Editing a nanobody against the transcription elongation factor GreA

The target is bacterial transcription elongation factor GreA: MDRVPMTPEGHRALEAELKRHLEELRPQIVKDIEEARAHGDISENSEYEDAKHRQALCEGRIAELKGKLARAEIIRMEDLEPSDRVVFGTTVELEDQETEETVRYRIVGVDEADVSRGMISFSSPIGRALIGRSVGDEVQVRTPGGLRSFIIVDVHYQ

The starting nanobody is: QLQLVETGGGLVKPGGSLRLSCVVSGFTLNLRAMAWVRQAPGKELEWVSSISLVINRRYYEDSVKGRFTISTDNAKNTLYLQMSSLKPEDTAVYYCARGTGWKVQDIIDYDHWGQGTQVTVSS

Computed backbone of the complex, before any changes:
Amino acid sequence: MDRVPMTPEGHRALEAELKRHLEELRPQIVKDIEEARAHGDISENSEYEDAKHRQALCEGRIAELKGKLARAEIIRMEDLEPSDRVVFGTTVELEDQETEETVRYRIVGVDEADVSRGMISFSSPIGRALIGRSVGDEVQVRTPGGLRSFIIVDVHYQ
Amino acid sequence: QLQLVETGGGLVKPGGSLRLSCVVSGFTLNLRAMAWVRQAPGKELEWVSSISLVINRRYYEDSVKGRFTISTDNAKNTLYLQMSSLKPEDTAVYYCARGTGWKVQDIIDYDHWGQGTQVTVSS
């Protein structure tokens, strides 16, 4: 019942990954298993055991991707009215009140988040503090290192 | 301890205005769909209005469109319903309700409710 918001780009990326698993990786692993069997003694064949391990990982990822796609609700930025309010899909510029450094995050779904690329989940601690707030607001985020304060300096609907 | 507390009801003449408040505690409301639902005497529950801050969208039942406005104050963790041009048919107990997720649907699955506040519109 609970749908997970996702950007169109994130949804396409998961679809592409699922397609590669179904059409490329899974068939290759089946082929690798058959070739390992041709070597005879399967019970002591490390090639066979490695291939079976990769098969299990591949099937697990396929199931995971299918689940994420099944629960996804695509949110398109063009369907949102631009404003200075932080909503799903926006990119937010924040000023850290301790360091005075500016950081930039895009607010995305949990299934597409990638902190190393500045894409944070709307439900993460920072995302929770930001949703519904506007440019000029001060927000506080509880982190493992303590309570941090930021000021929202800009919001981009792109 | 999760609580939703409605206030602001009362007696008002037709054409008048009221602002209902729902103060929530035990959760932050900005990631949940939130709703106002009412029950007139002898009638079933009727959905009135919903909001999702995640996508900044507000929804209204047809009979209240243009007269009621749903809003929030995230700093106060409070949901509001501004009612204007009130009619006798708006007489009901108004409940604040929390959805199970971020999305508003035609049939909203609510997991927590307030105690309600009475609105009476009569001359």

All structures and binding outcomes here are computed predictions, with no experiment behind them.

The first design makes the edits Leu31Ile/Arg32Glu in the nanobody's CDR1 loop (numbering is sequential along each chain). Leu31 rests against GreA's Ser123, Arg128 and Ile131, while Arg32 has no steady partner. Predicted binding is improved, and this design becomes the parent, the running best on which further edits are made. Ile31 keeps the leucine's contacts and adds target Phe122, and Glu32 forms a salt bridge with target Arg128, although binder Asn30 loses a hydrogen bond to the target's Ile131 backbone. Better packing and complementary charge could both contribute.

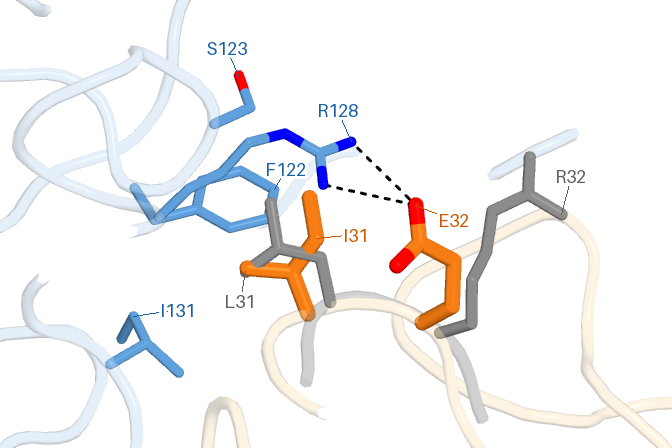
Leu31Ile/Arg32Glu, with old side chains in gray, new ones in orange, and target Phe122, Ser123, Arg128 and Ile131 in blue. Dashes in these pictures mark polar contacts in a single prediction; only those that persist from model to model count as bonds in the text.

Leu53Phe/Val54Thr moves to CDR2. Leu53 grazes GreA's Arg85, Val86, Val87 and Ile131. Val54 sits against target Phe88 and Phe122 and shares a backbone hydrogen bond with Phe88. The modelled interface deteriorates sharply, leaving no reliable pose. The phenylalanine may be too bulky, or threonine's hydroxyl may suit the aromatic neighbors poorly.

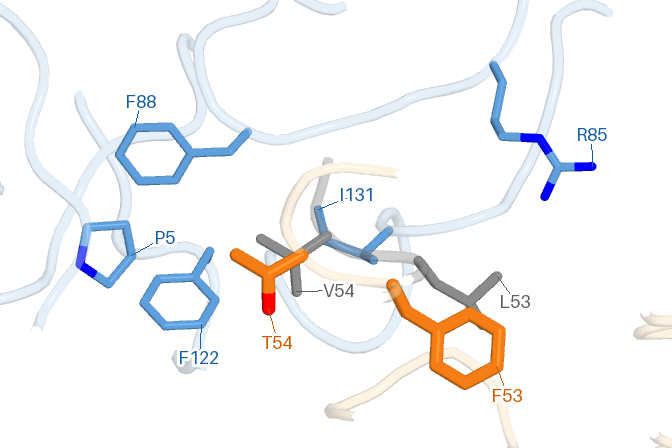
Leu53Phe/Val54Thr laid onto the parent's pose, with target Arg85, Phe88, Phe122 and Ile131.

Ile31Glu/Ile55Val alters the isoleucine lying against GreA's Phe122, Ser123, Arg128 and Ile131, and another that touches its Ile75 and Leu80. Predicted binding is greatly reduced, and the nanobody cannot be placed with confidence. Burying a charge at position 31 is probably costly, and the shorter valine may also give up useful packing.

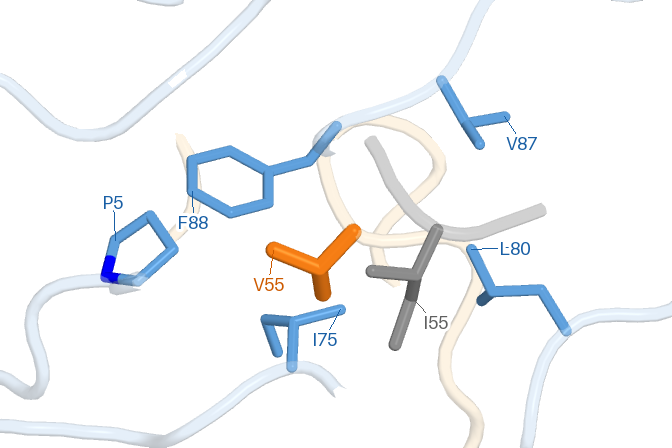
Ile55Val among target Pro5, Ile75, Leu80, Val87 and Phe88.

Next comes Leu53Tyr/Val54Glu, replacing the leucine that skims GreA around Val87 and the valine beside its Phe88 and Phe122. The result is a large reduction in predicted binding. No dependable pose emerges, but a carboxylate is an unlikely match for phenylalanine rings, and tyrosine may crowd position 53.

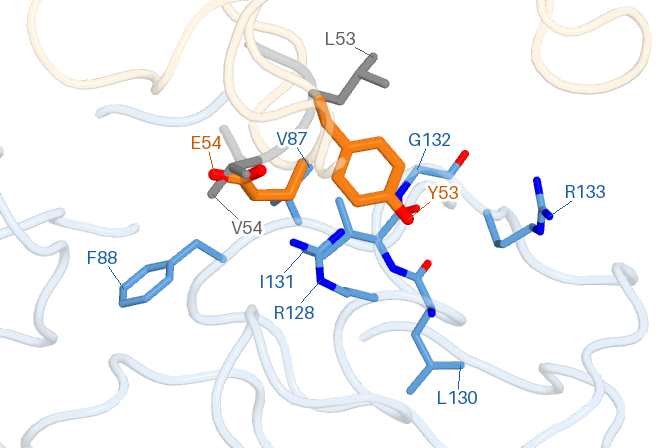
Leu53Tyr/Val54Glu laid onto the parent's pose, with target Val87, Phe88, Ile131 and Gly132.

In Asn30Gln/Asn56Trp, the first asparagine hydrogen-bonds to both the backbone and side chain of target Arg128, and the second leans on target Arg85. Predicted binding is reduced. Gln30 only brushes GreA's Arg128, Ala129 and Ile131. Trp56 covers target Arg85 and Val87, but neighboring binder Ile55 loses touch with target Leu80, which suggests that the larger side chains disturb the existing fit.

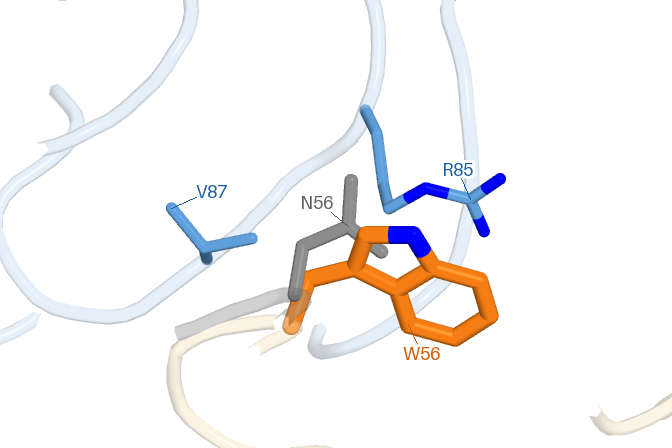
Asn56Trp beside target Arg85 and Val87.

Asn30Ser/Trp102Tyr shortens the same partner of target Arg128 and also edits CDR3. There, Trp102 hydrogen-bonds to the backbone of GreA's Arg3 and lies against its Pro5, Glu73 and Ile75. Predicted binding is essentially unchanged, so the parent stays. Ser30 retains the bond to the Arg128 backbone, while Tyr102 loses the tryptophan's hydrogen bond and settles on target Arg3, Val4 and Pro5. New hydrogen bonds, from the binder's Thr28 backbone to target Arg128 and from binder Asn56 to target Arg85, may offset the losses.

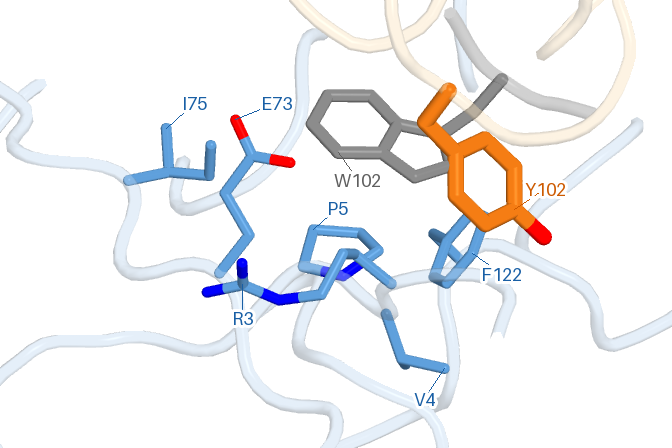
Trp102Tyr with target Arg3, Val4, Pro5, Glu73 and Ile75.

Asn30Gly/Ile108Asp removes the side chain that bonds to target Arg128 and puts a charge at a CDR3 position with no steady target contact. The modelled interface improves, and both edits pass into the new parent. Gly30 makes only glancing contact with target Ile131, and Asp108 finds no regular partner. The contacts do not explain the gain, though glycine's flexibility might help CDR1 settle.

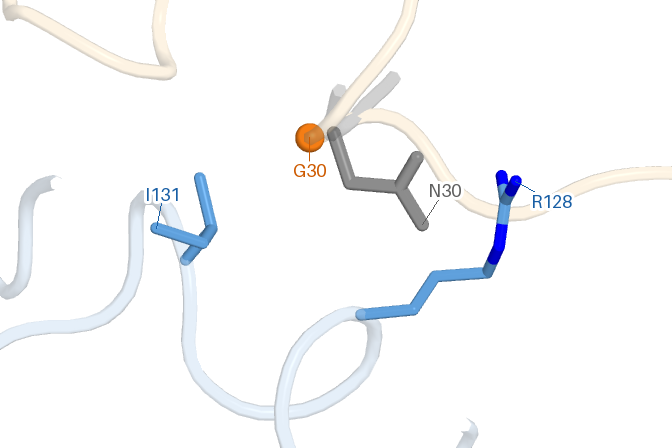
Asn30Gly near target Arg128 and Ile131.

Gly30Glu/Lys103Tyr replaces that glycine beside target Ile131, along with a CDR3 lysine that lies against target Glu73 and forms a salt bridge with it. Predicted binding is strongly reduced. Glu30 gains a salt bridge to target Arg128, but Tyr103 has no stable contact. A new charge pair apparently cannot make up for losing the lysine, the glycine or both.

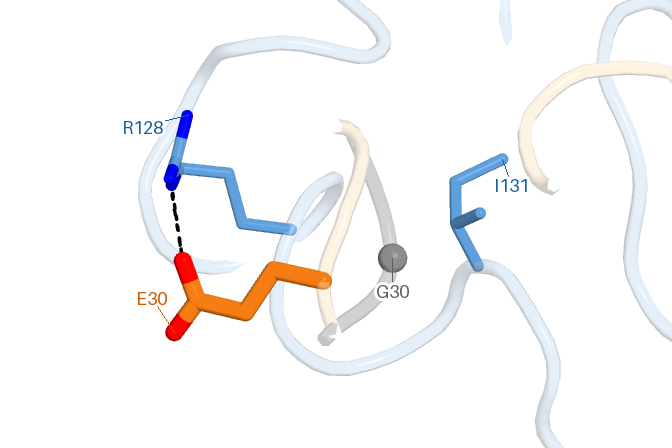
Gly30Glu with target Arg128 and Ile131.

With Gly30Lys/Glu32Gln, the glycine near target Ile131 becomes positively charged, and the glutamate paired with target Arg128 becomes neutral. The modelled interface deteriorates severely, and no pose is trustworthy. Both edits make CDR1 more positive, which probably suits the approach to an arginine poorly.

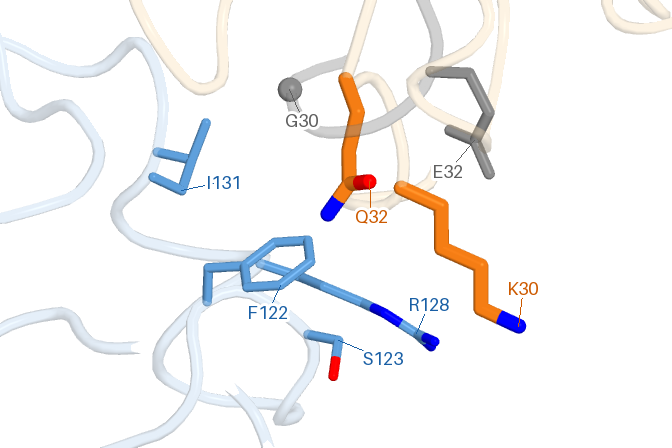
Gly30Lys/Glu32Gln with target Phe122, Ser123, Arg128 and Ile131.

Trp102Phe/Lys103Gly trims adjacent CDR3 residues: the tryptophan that meets GreA's Arg3, Pro5, Glu73 and Ile75, and the lysine paired with its Glu73. Predicted binding is much reduced. Phe102 covers a similar surface and adds target Val4, but its ring cannot donate a hydrogen bond to the Arg3 backbone. Gly103 makes no lasting contact. Aromatic packing alone seems insufficient for this loop.

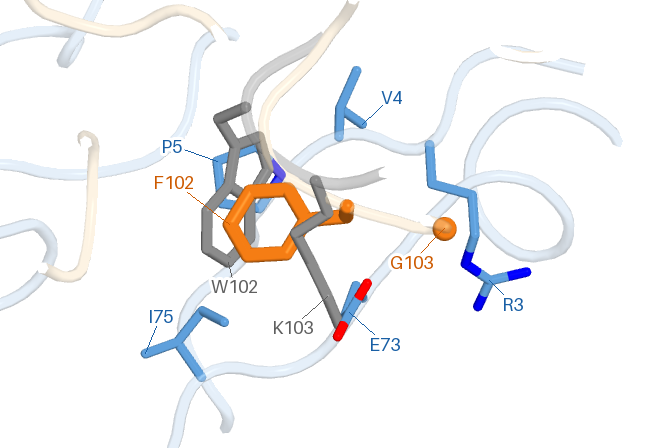
Trp102Phe/Lys103Gly, with the parent laid onto the new pose, beside target Arg3, Val4, Pro5, Glu73 and Ile75.

Back in CDR2, Val54Ala/Arg57Ser shrinks the valine against target Phe88 and Phe122 and an arginine that hydrogen-bonds to the backbone of target Asp79. A steep deterioration of the modelled interface follows. Ala54 keeps the backbone bond to Phe88 but no longer packs against either ring, and Ser57 has no steady partner. Lost hydrophobic packing is a plausible cause, although the edits are not tested separately.

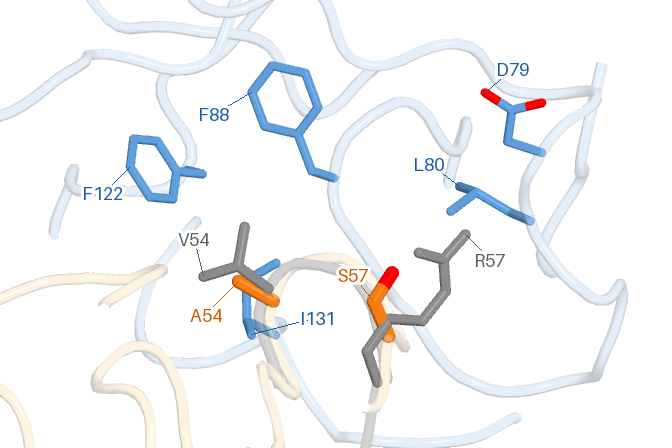
Val54Ala/Arg57Ser with target Asp79, Leu80, Phe88 and Phe122.

Val54Trp/Lys103His enlarges the residue beside those target phenylalanines and exchanges the lysine that pairs with target Glu73. Predicted binding is heavily reduced, with no convincing placement of the nanobody. Tryptophan may overfill the valine's space, while histidine, shorter and mostly neutral, is unlikely to preserve the salt bridge.

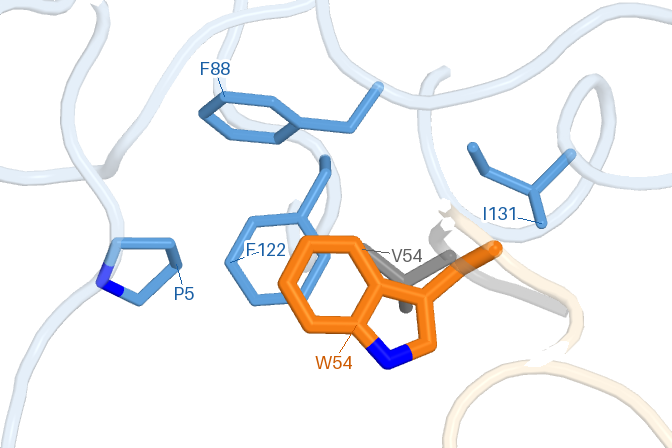
Val54Trp among target Pro5, Phe88, Phe122 and Ile131.

Leu29Ile/Arg57Asn changes a CDR1 leucine that just reaches target Ile131 and the arginine bonded to the target's Asp79 backbone. Predicted binding is improved, making this design the parent. Neither new residue contacts GreA steadily, but binder Leu53 now rests on target Gly132, so the benefit may come indirectly from how the loops sit. The arginine's hydrogen bond looks dispensable, which casts more suspicion on the alanine in Val54Ala/Arg57Ser.

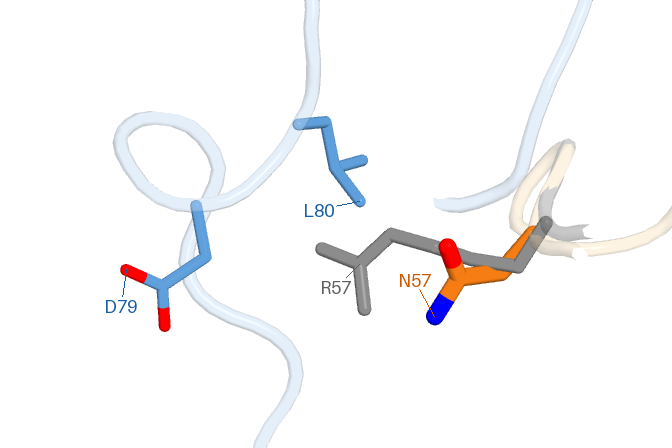
Arg57Asn near target Asp79 and Leu80.

Glu32Tyr/Lys103Glu edits the residues that form salt bridges with target Arg128 and Glu73, respectively. The modelled interface deteriorates greatly. Neither replacement holds a contact, binder Leu53 leaves target Gly132, and the hydrogen bond from binder framework residue Asn74 shifts along the target backbone from Gly132 to Ile131. The missing charge pairs are the likely cause, perhaps compounded by repulsion between Glu103 and target Glu73.

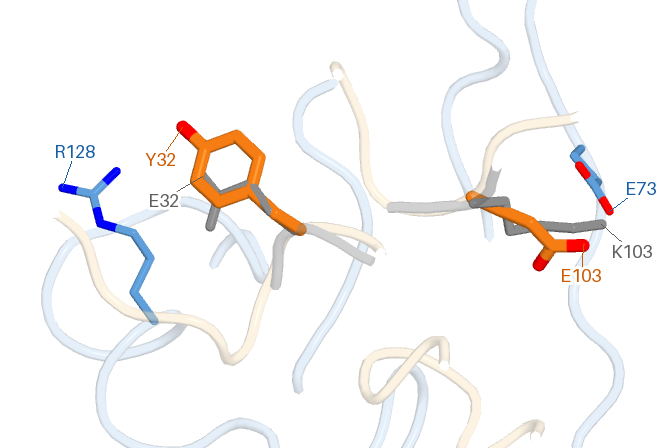
Glu32Tyr/Lys103Glu with target Glu73 and Arg128.

Ile31Leu/Leu53Tyr restores the starting residue at the position touching GreA's Phe122, Ser123, Arg128 and Ile131, and replaces the leucine on its Gly132. Predicted binding is sharply reduced, and the pose is too uncertain to read. Leu31 is compatible with the starting interface, so crowding by tyrosine seems the likelier problem, in line with the other aromatic edits at position 53.

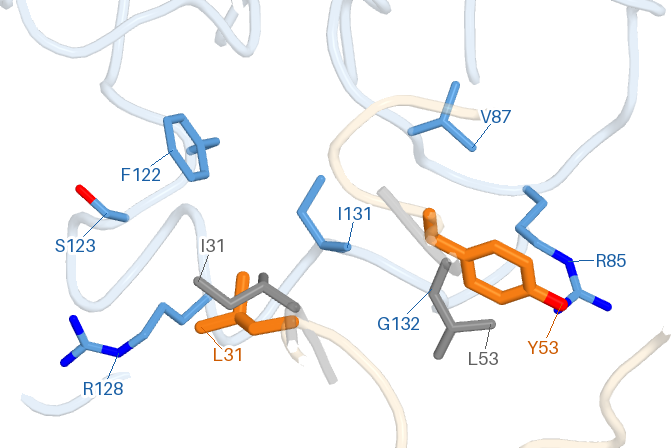
Ile31Leu/Leu53Tyr with target Val87, Phe122, Arg128, Ile131 and Gly132.

Glu32Asn/Ile55Val shortens both the partner of target Arg128 and the side chain against target Ile75 and Leu80. The modelled interface deteriorates badly, yielding no credible pose. Asparagine cannot form the salt bridge, and valine may fall short of the hydrophobic surface, so CDR1 and CDR2 could lose their grip together.

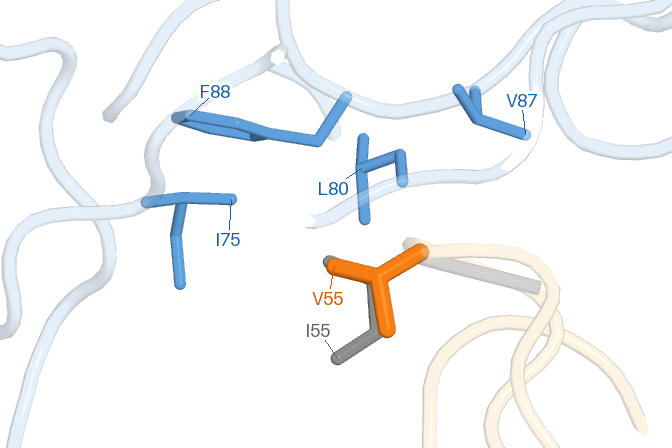
Ile55Val with target Ile75, Leu80, Val87 and Phe88.

The best design overall is the parent produced by Leu29Ile/Arg57Asn. It carries Leu29Ile/Asn30Gly/Leu31Ile/Arg32Glu/Arg57Asn/Ile108Asp, its predicted binding is greatly improved over the start, and its interface is modelled with confidence.

Its sequence is: QLQLVETGGGLVKPGGSLRLSCVVSGFTIGIEAMAWVRQAPGKELEWVSSISLVINNRYYEDSVKGRFTISTDNAKNTLYLQMSSLKPEDTAVYYCARGTGWKVQDIDDYDHWGQGTQVTVSS

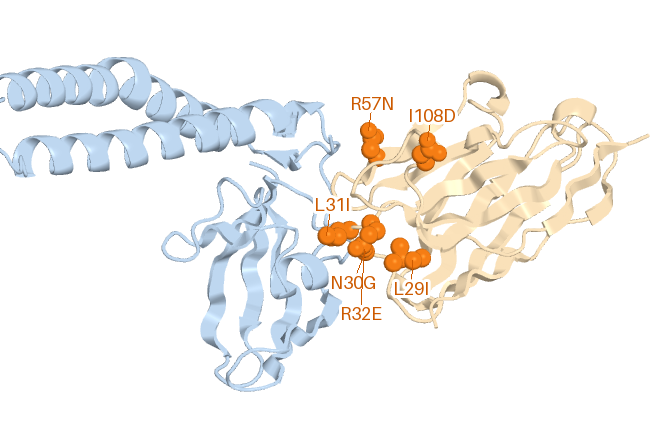
The final complex, with GreA in pale blue, the nanobody in pale orange and side chains that differ from the start as orange spheres.

For this site on GreA, the predictions favor medium-sized hydrophobic side chains supported by complementary charges. Because the edits come in pairs, each position's preference is an inference. In CDR1, the favored residues are Ile31 against the target patch around Phe122 and Ile131, and a negative Glu32 facing target Arg128. In CDR2, they are Leu53 on target Gly132, Val54 against target Phe88 and Phe122 with its backbone bond to Phe88, and Ile55 reaching target Ile75 and Leu80. Binder Asn56 and Asn74 add contacts with target Arg85 and Gly132, respectively.

In CDR3, the predictions favor a positive Lys103 opposite target Glu73 and an aromatic residue at 102 over target Pro5. Tryptophan there also bonds to the target's Arg3 backbone, though tyrosine appears tolerable alongside Asn30Ser.

The choices to avoid in the binder, as modelled, are aromatic bulk at 53, a smaller, larger or more polar residue at 54, a shorter one at 55, a negative charge at 31, long side chains at 30, and loss of the charge at 32 or 103. Some polar contacts appear expendable: the best design gives up hydrogen bonds at positions 30 and 57 while keeping its hydrophobic packing and salt bridges.